Mutating a minibinder against YceD

The target is the large ribosomal RNA subunit accumulation protein YceD from Chromatiaceae.

Target sequence: MVKSLPDRILPWQLARSGRTLQGQVPLAQMPQLGQEILNRQSVAEVELAFDCDEGGCCFAQGRIRADLQLVCQRCLQPVEIELDTQTKLGLMVAESEIHRWPDEYEPWIVEPEETASLWSLVEEELLLALPIVARHPLGECPQGEVPQWVVDQDKKEEQGTSQQGSSPFAVLKNFKIKDKRDP

Starting binder sequence: MRFFRRLFRNRRFRAFLRLFFPRYRHLFEELRFLERYLRRGGGRDKRARREKFRLEFKLERKARERYREYRR

All structures and binding effects described here are predicted by computation, and none has been measured in the laboratory.

The first mutant carries L27V and R66M and is expected to be a much weaker binder than the starting design. Binder L27, in helix 3, rests against target E124 and L128, while binder R66, in helix 4, lies on target I132 and hydrogen-bonds to the backbone of L130. Valine has less reach, and a methionine side chain cannot donate that bond. Either could matter, but the mutant cannot be placed reliably on the target. The starting design remains the current lead.

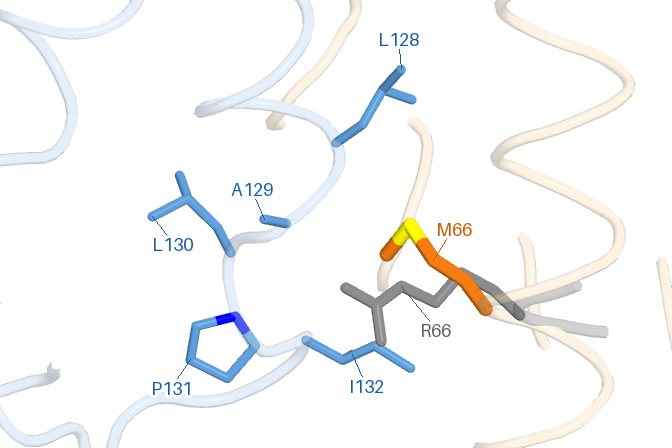
R66M beside target L128, L130 and I132, with the old side chain in gray, the new one in orange and target residues in blue. Each close-up shows one of several predicted models, with close polar atoms joined by dashes; the text goes by what most predictions agree on, which may be fewer bonds.

With F3I and K58Q, the prediction is also for a far weaker binder. Binder F3 has no stable contact, but K58 touches target L128 and forms salt bridges with E106, E124 and E125. Taking a positive charge out of this acidic cluster is the likely cost, although the mutant's own contacts are uncertain.

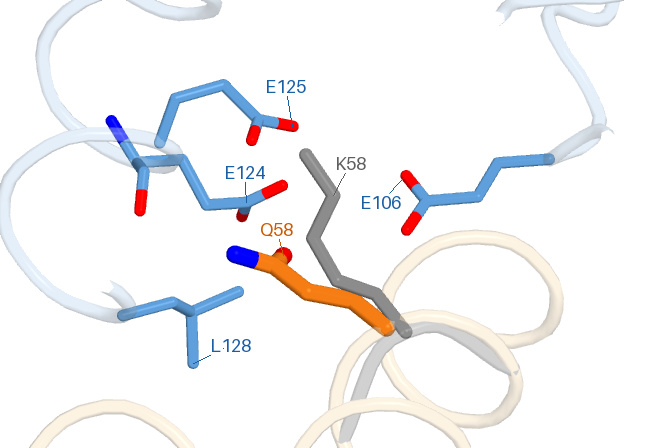
K58Q overlaid on the earlier complex, near target E106, E124, E125 and L128.

Pairing Y67H with R71K is expected to give a much weaker binder. Neither of these helix 4 residues consistently touches the target in the current lead, yet the mutant has no well-defined binding mode. The contacts do not explain this.

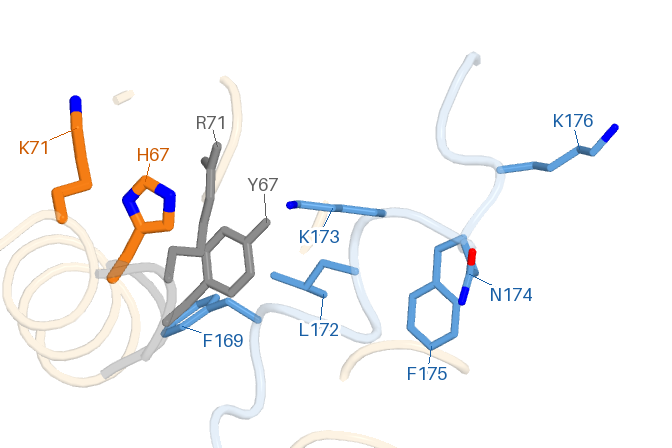
Y67H and R71K with target F169, L172 and F175.

The Y67S and Y70G mutant is likewise predicted to be a far weaker binder. Neither tyrosine has a steady partner on the target, so no lost contact accounts for its uncertain placement. Exchanging two aromatic residues for small ones that favor helices less may destabilize the end of helix 4.

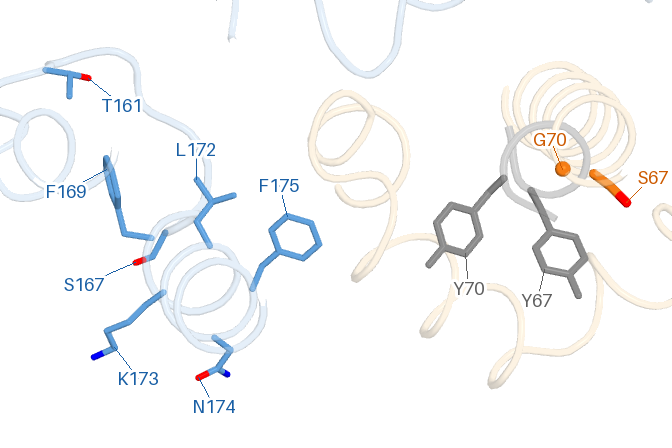
Y67S and Y70G with target S167, F169 and L172.

R5L and K62D together make what is expected to be a much weaker binder. Binder R5 has no regular partner, whereas K62 lies against target L128 and hydrogen-bonds to its backbone. The new contacts are unclear, but aspartate cannot donate that bond and would bring negative charge toward an acidic surface.

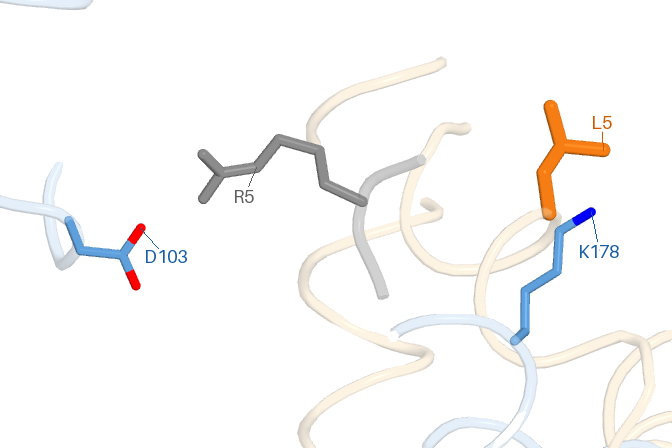
R5L superimposed on the earlier complex, with target D103 and K178.

Next come R23Y, F53L and Y67F, and the expected result is a far weaker binder. Binder R23 forms a salt bridge with target E36, touches L130 and I132, and hydrogen-bonds to the P131 backbone. Binder F53 covers a largely nonpolar patch made by target E95, I98, P107 and I109. The mutant finds no convincing fit, perhaps because it loses both the charge and the ring, though Y67F could also contribute.

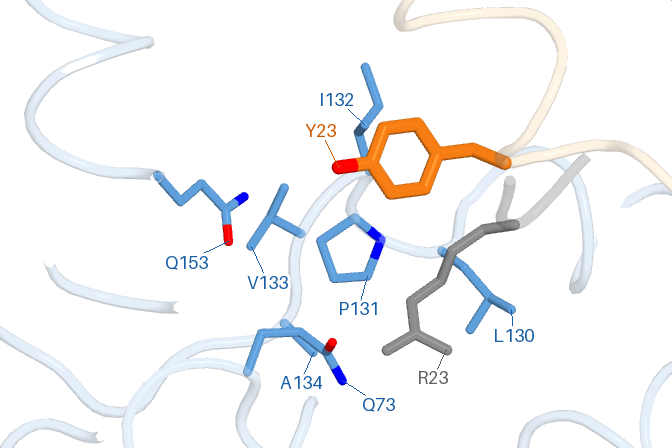
R23Y overlaid on the earlier complex, among target Q73, L130, P131 and I132.

A mutant with R66T and Y70F is expected to be a weaker binder, though the drop is smaller than those before it. Its placement is uncertain, but threonine is probably too short to reach target L130 and I132 as binder R66 does. Y70F removes a hydroxyl from a residue with no persistent target contact.

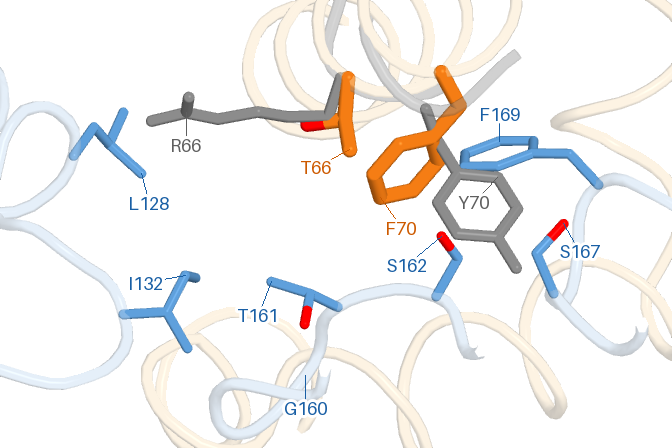
R66T and Y70F with target L128, I132, S167 and F169.

Combining F13Y, R61H and K62E gives a much weaker predicted binder. Binder R61 hydrogen-bonds to the backbone of target E104 and pairs with E106, a role that the shorter, mostly neutral histidine would fill poorly. K62E again puts an acid where lysine meets target L128, and binder F13 has no steady contact to lose. Charge is a plausible cause, although there is no dependable structure to check it against.

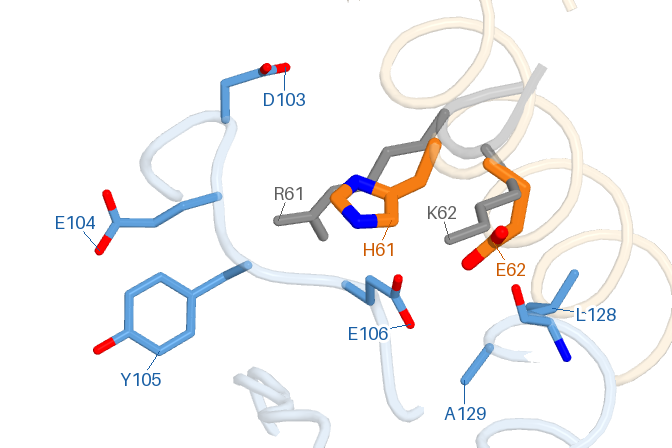
R61H and K62E laid onto the earlier complex, near target E104, E106 and L128.

R50Y with F57N is expected to be a far weaker binder as well. Binder R50 touches target I109 and forms a salt bridge with E114, and binder F57 sits on target I98, E106 and P107. A small, polar asparagine would probably cover that surface badly, but the mutant's orientation is unresolved and the two effects cannot be separated.

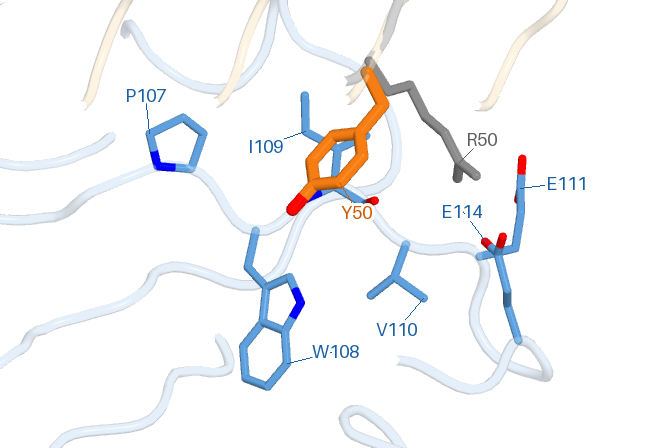
R50Y superimposed on the earlier complex, beside target I109, E111 and E114.

The mutant carrying F16M and E30R is expected to be a stronger binder. Neither original residue has a steady target contact. Now binder M16, in helix 2, touches target P168, and the binder shifts so that its F4 and F13 meet target F169 and its L7 meets target L172. In exchange, binder Y24 loses its hydrogen bond to the target L128 backbone, and binder L27 and K58 lose their packing and salt bridge, respectively, with target E124. R30 has no direct partner, but its charge may suit the acidic target, so either mutation could be responsible. Both are carried forward in the current lead.

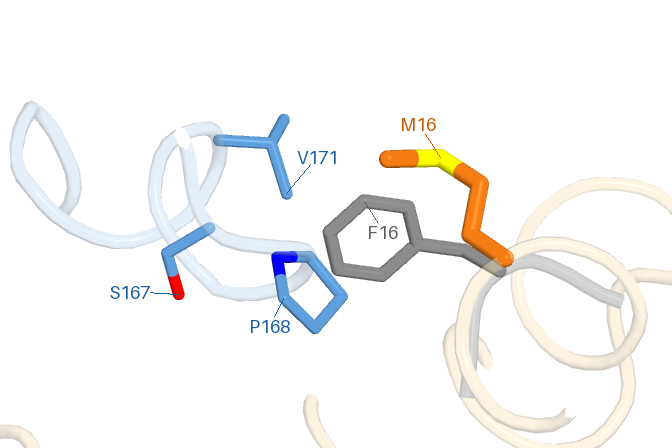
F16M with target S167, P168 and V171.

On this background, R32F, F57R and R61K are predicted to produce a much weaker binder. In the current lead, binder F57 lies on target I98 and Y105 through P107, binder R61 engages target E104 and E106, and binder R32 has no stable partner. The mutant cannot be positioned with confidence, leaving it unclear which mutation does the damage.

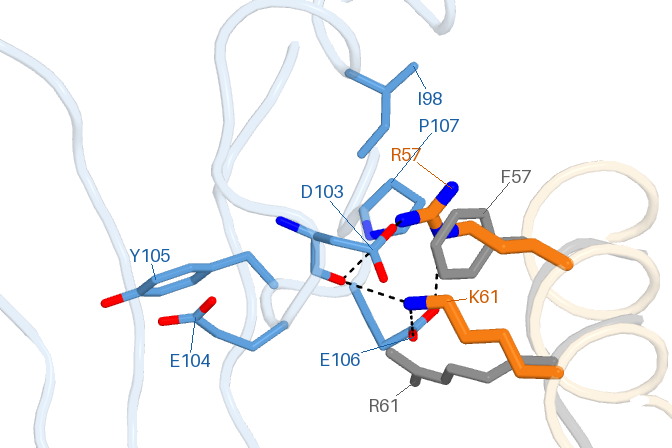
F57R and R61K with target I98, E104, E106 and P107.

Introducing F53L and R54A is expected to make a far weaker binder. Leucine keeps the contacts of binder F53 with target E95 and I98 but no longer reaches P107 or I109. Alanine only grazes target E106, giving up the salt bridges that binder R54 makes with E106 and E124. Contacts also rearrange elsewhere, including new bonds from binder Y24 to the target backbone, but these apparently cannot make up for the thinner packing and lost charge.

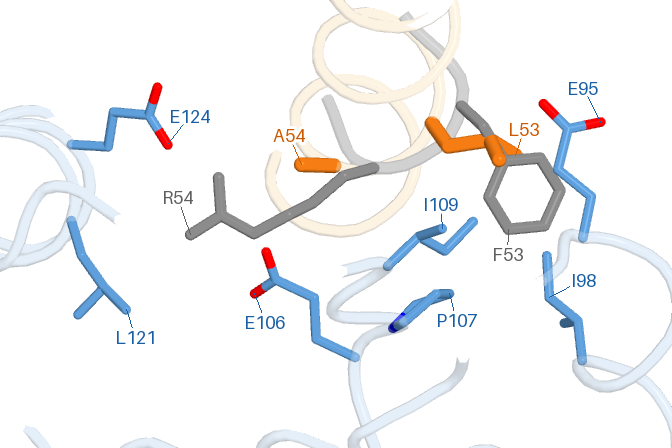
F53L and R54A among target E95, I98, E106, P107, I109 and E124.

For F53Q, R61L and R64L, the expectation is a much weaker binder. Glutamine puts a polar group where binder F53 covers target I98, P107 and I109, and leucine cannot replace the bonds from binder R61 to target E104 and E106. Binder R64 has no fixed partner, but its loss removes more positive charge. Together these may explain why no clear binding mode emerges.

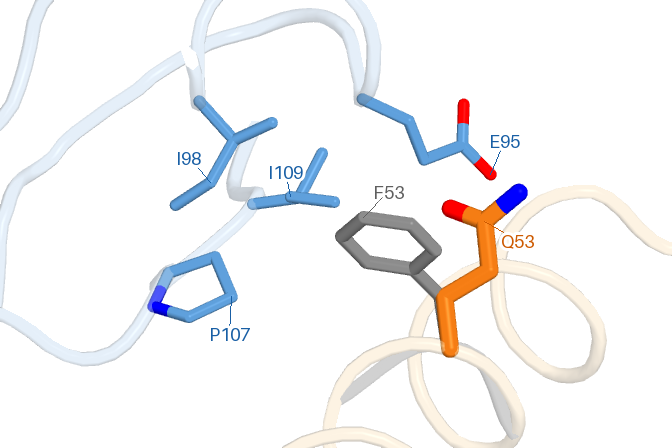
F53Q overlaid on the earlier complex, with target E95, I98, P107 and I109.

The R54L and K62P mutant is also expected to be a far weaker binder. Leucine cannot pair with target E106 and E124 as binder R54 does. Proline removes the lysine that meets target L128 and probably distorts helix 4, which carries much of the interface. The mutant's own contacts cannot be assigned reliably.

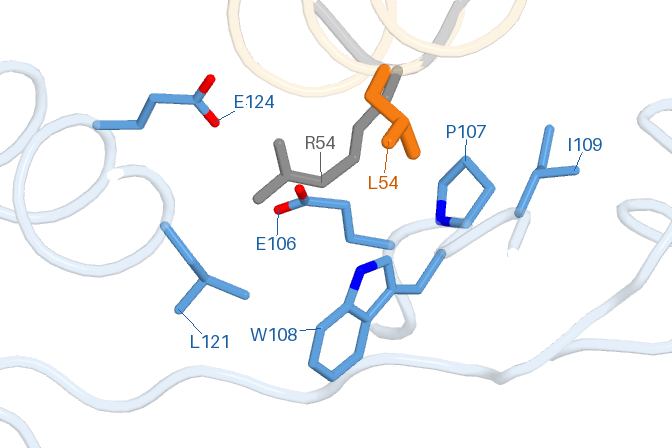
R54L laid onto the earlier complex, near target E106, I109 and E124.

Y24W, R50Y and K62R together are expected to give a stronger binder. Binder W24 stays on target L128 and regains the hydrogen bond to its backbone. Binder Y50 gives up salt bridges with target E111 and E114, keeps I109, and adds packing on A94 and E95 and a hydrogen bond to the V93 backbone. Binder R62 still touches target L128 but trades the lysine's backbone bond for salt bridges with E106 and E125, plausibly through arginine's longer reach. No single mutation can take the credit, but tyrosine is evidently acceptable at position 50, which casts suspicion on F57N in the earlier pairing. This mutant becomes the current lead.

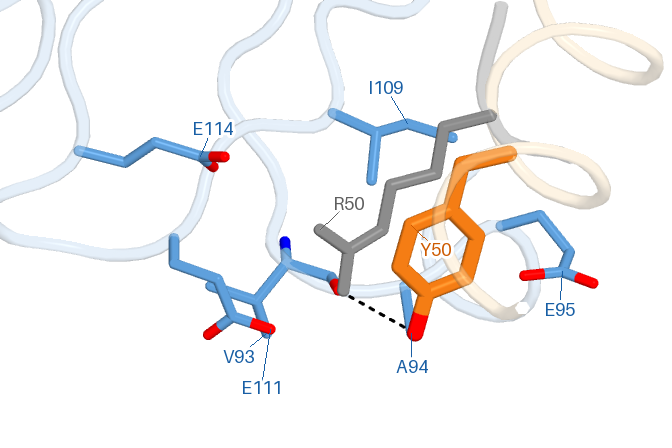
R50Y with target V93, A94, E95, I109, E111 and E114.

With R23Q and R61K, the binder is expected to be about as strong as the current lead. Binder Q23 loses the salt bridge to target E36 and the backbone bonds to P131 and I132, yet still lies along L130 through I132. Binder K61 keeps the salt bridge with target E106 and bonds to the backbone of E104 instead of D103. This suggests that packing may suffice at position 23 and that either basic residue can serve at 61. Neither mutation is kept.

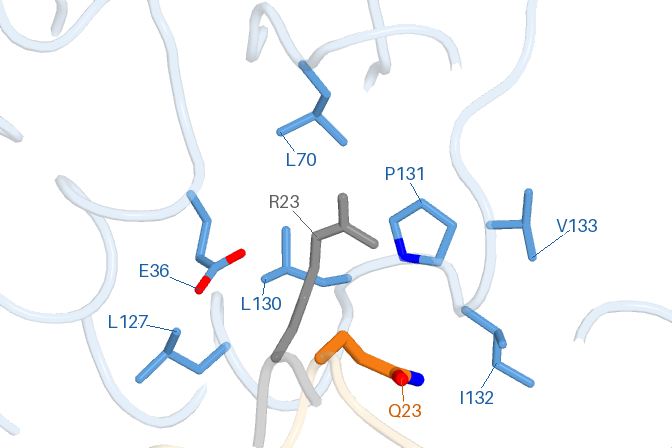
R23Q with target E36, L130, P131 and I132.

The combination of E29D and F57R is predicted to be a stronger binder. Binder position 29 has no lasting target contact before or after. R57 preserves the ring's packing on target I98 and P107, though not on E106, and forms no salt bridge. Elsewhere, binder R5 gains a salt bridge with target D103, and binder R23 loses its bond to the target I132 backbone. The contacts explain little of the gain, but arginine may offer a long nonpolar stem together with favorable charge. Its earlier poor showing may therefore reflect R32F or the different background. Both mutations join the current lead.

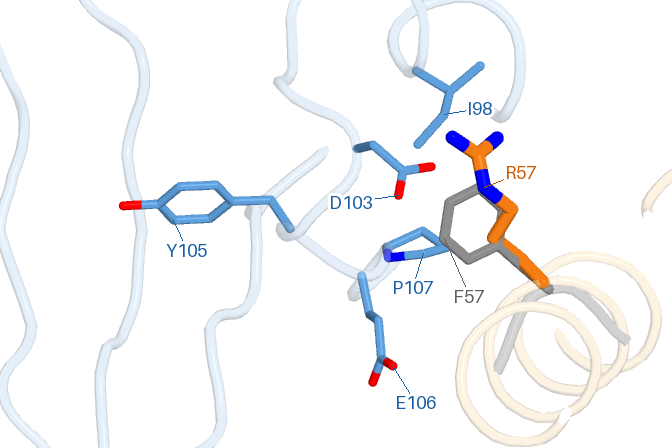
F57R with target I98, D103, E106 and P107.

A mutant bearing F8M and R54E is expected to be a much weaker binder. Binder position 8 has no steady partner with either side chain. E54 touches target W108 and I109 and hydrogen-bonds to the I109 backbone, but the salt bridge from binder R54 to target E124 is gone, as are contacts made by binder R5, L17 and R25. Charge reversal is the likely cause, in keeping with the alanine and leucine mutants at this position. The current lead is unchanged.

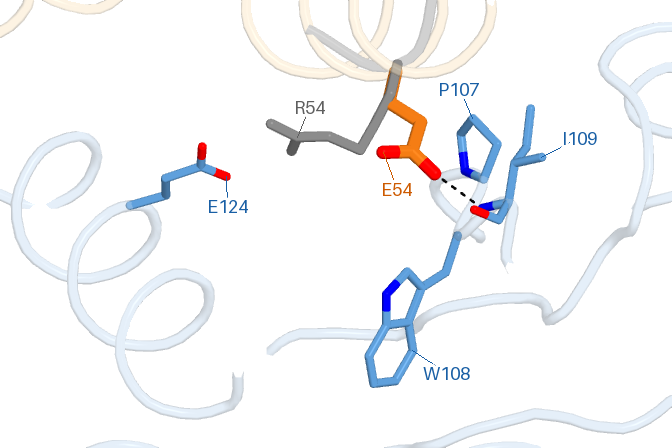
R54E with target P107, W108, I109 and E124.

The best design overall carries F16M, Y24W, E29D, E30R, R50Y, F57R and K62R. It is expected to be a much stronger binder than the starting design, and its interface is predicted with confidence.

Final binder sequence: MRFFRRLFRNRRFRAMLRLFFPRWRHLFDRLRFLERYLRRGGGRDKRARYEKFRLERKLERRARERYREYRR

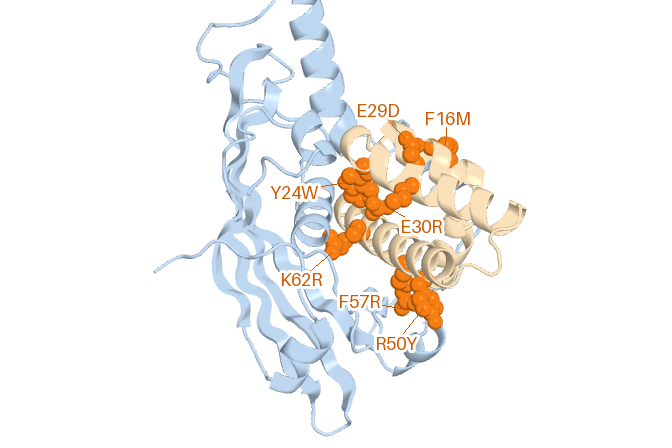
The whole final complex, with the target in pale blue, the binder in pale orange and side chains that differ from the start as orange spheres.

The predictions favor a binder that presents long, positively charged side chains to the target's acidic face. Binder R54, K58, R61 and R62 engage the cluster of target E106, E124 and E125, and lysine appears acceptable at 61. Beside them, the target patch around I98, P107 and I109 seems to want broad coverage, supplied by phenylalanine at binder position 53, tyrosine at 50 and arginine or phenylalanine at 57.

Binder W24 and L27 provide nonpolar bulk against target L128, while binder R23 and R66 hydrogen-bond to the nearby target backbone, with glutamine tolerated at 23. A further hydrophobic surface, around target P168, F169, V171, L172 and F175, is covered by binder F3, F4, L7, M16, L17, F20, F21, Y67 and Y70. The involvement of those two tyrosines may help explain the early losses when they are mutated.

The predictions disfavor neutral or acidic residues at binder positions 54, 58, 61 and 62, smaller or polar replacements for F53, shorter side chains at 66, and proline or glycine in helix 4. Because every mutant combines mutations, each of these preferences is an inference. The favored pattern is an intact, basic helix 4 with large side chains covering the target's nonpolar patches.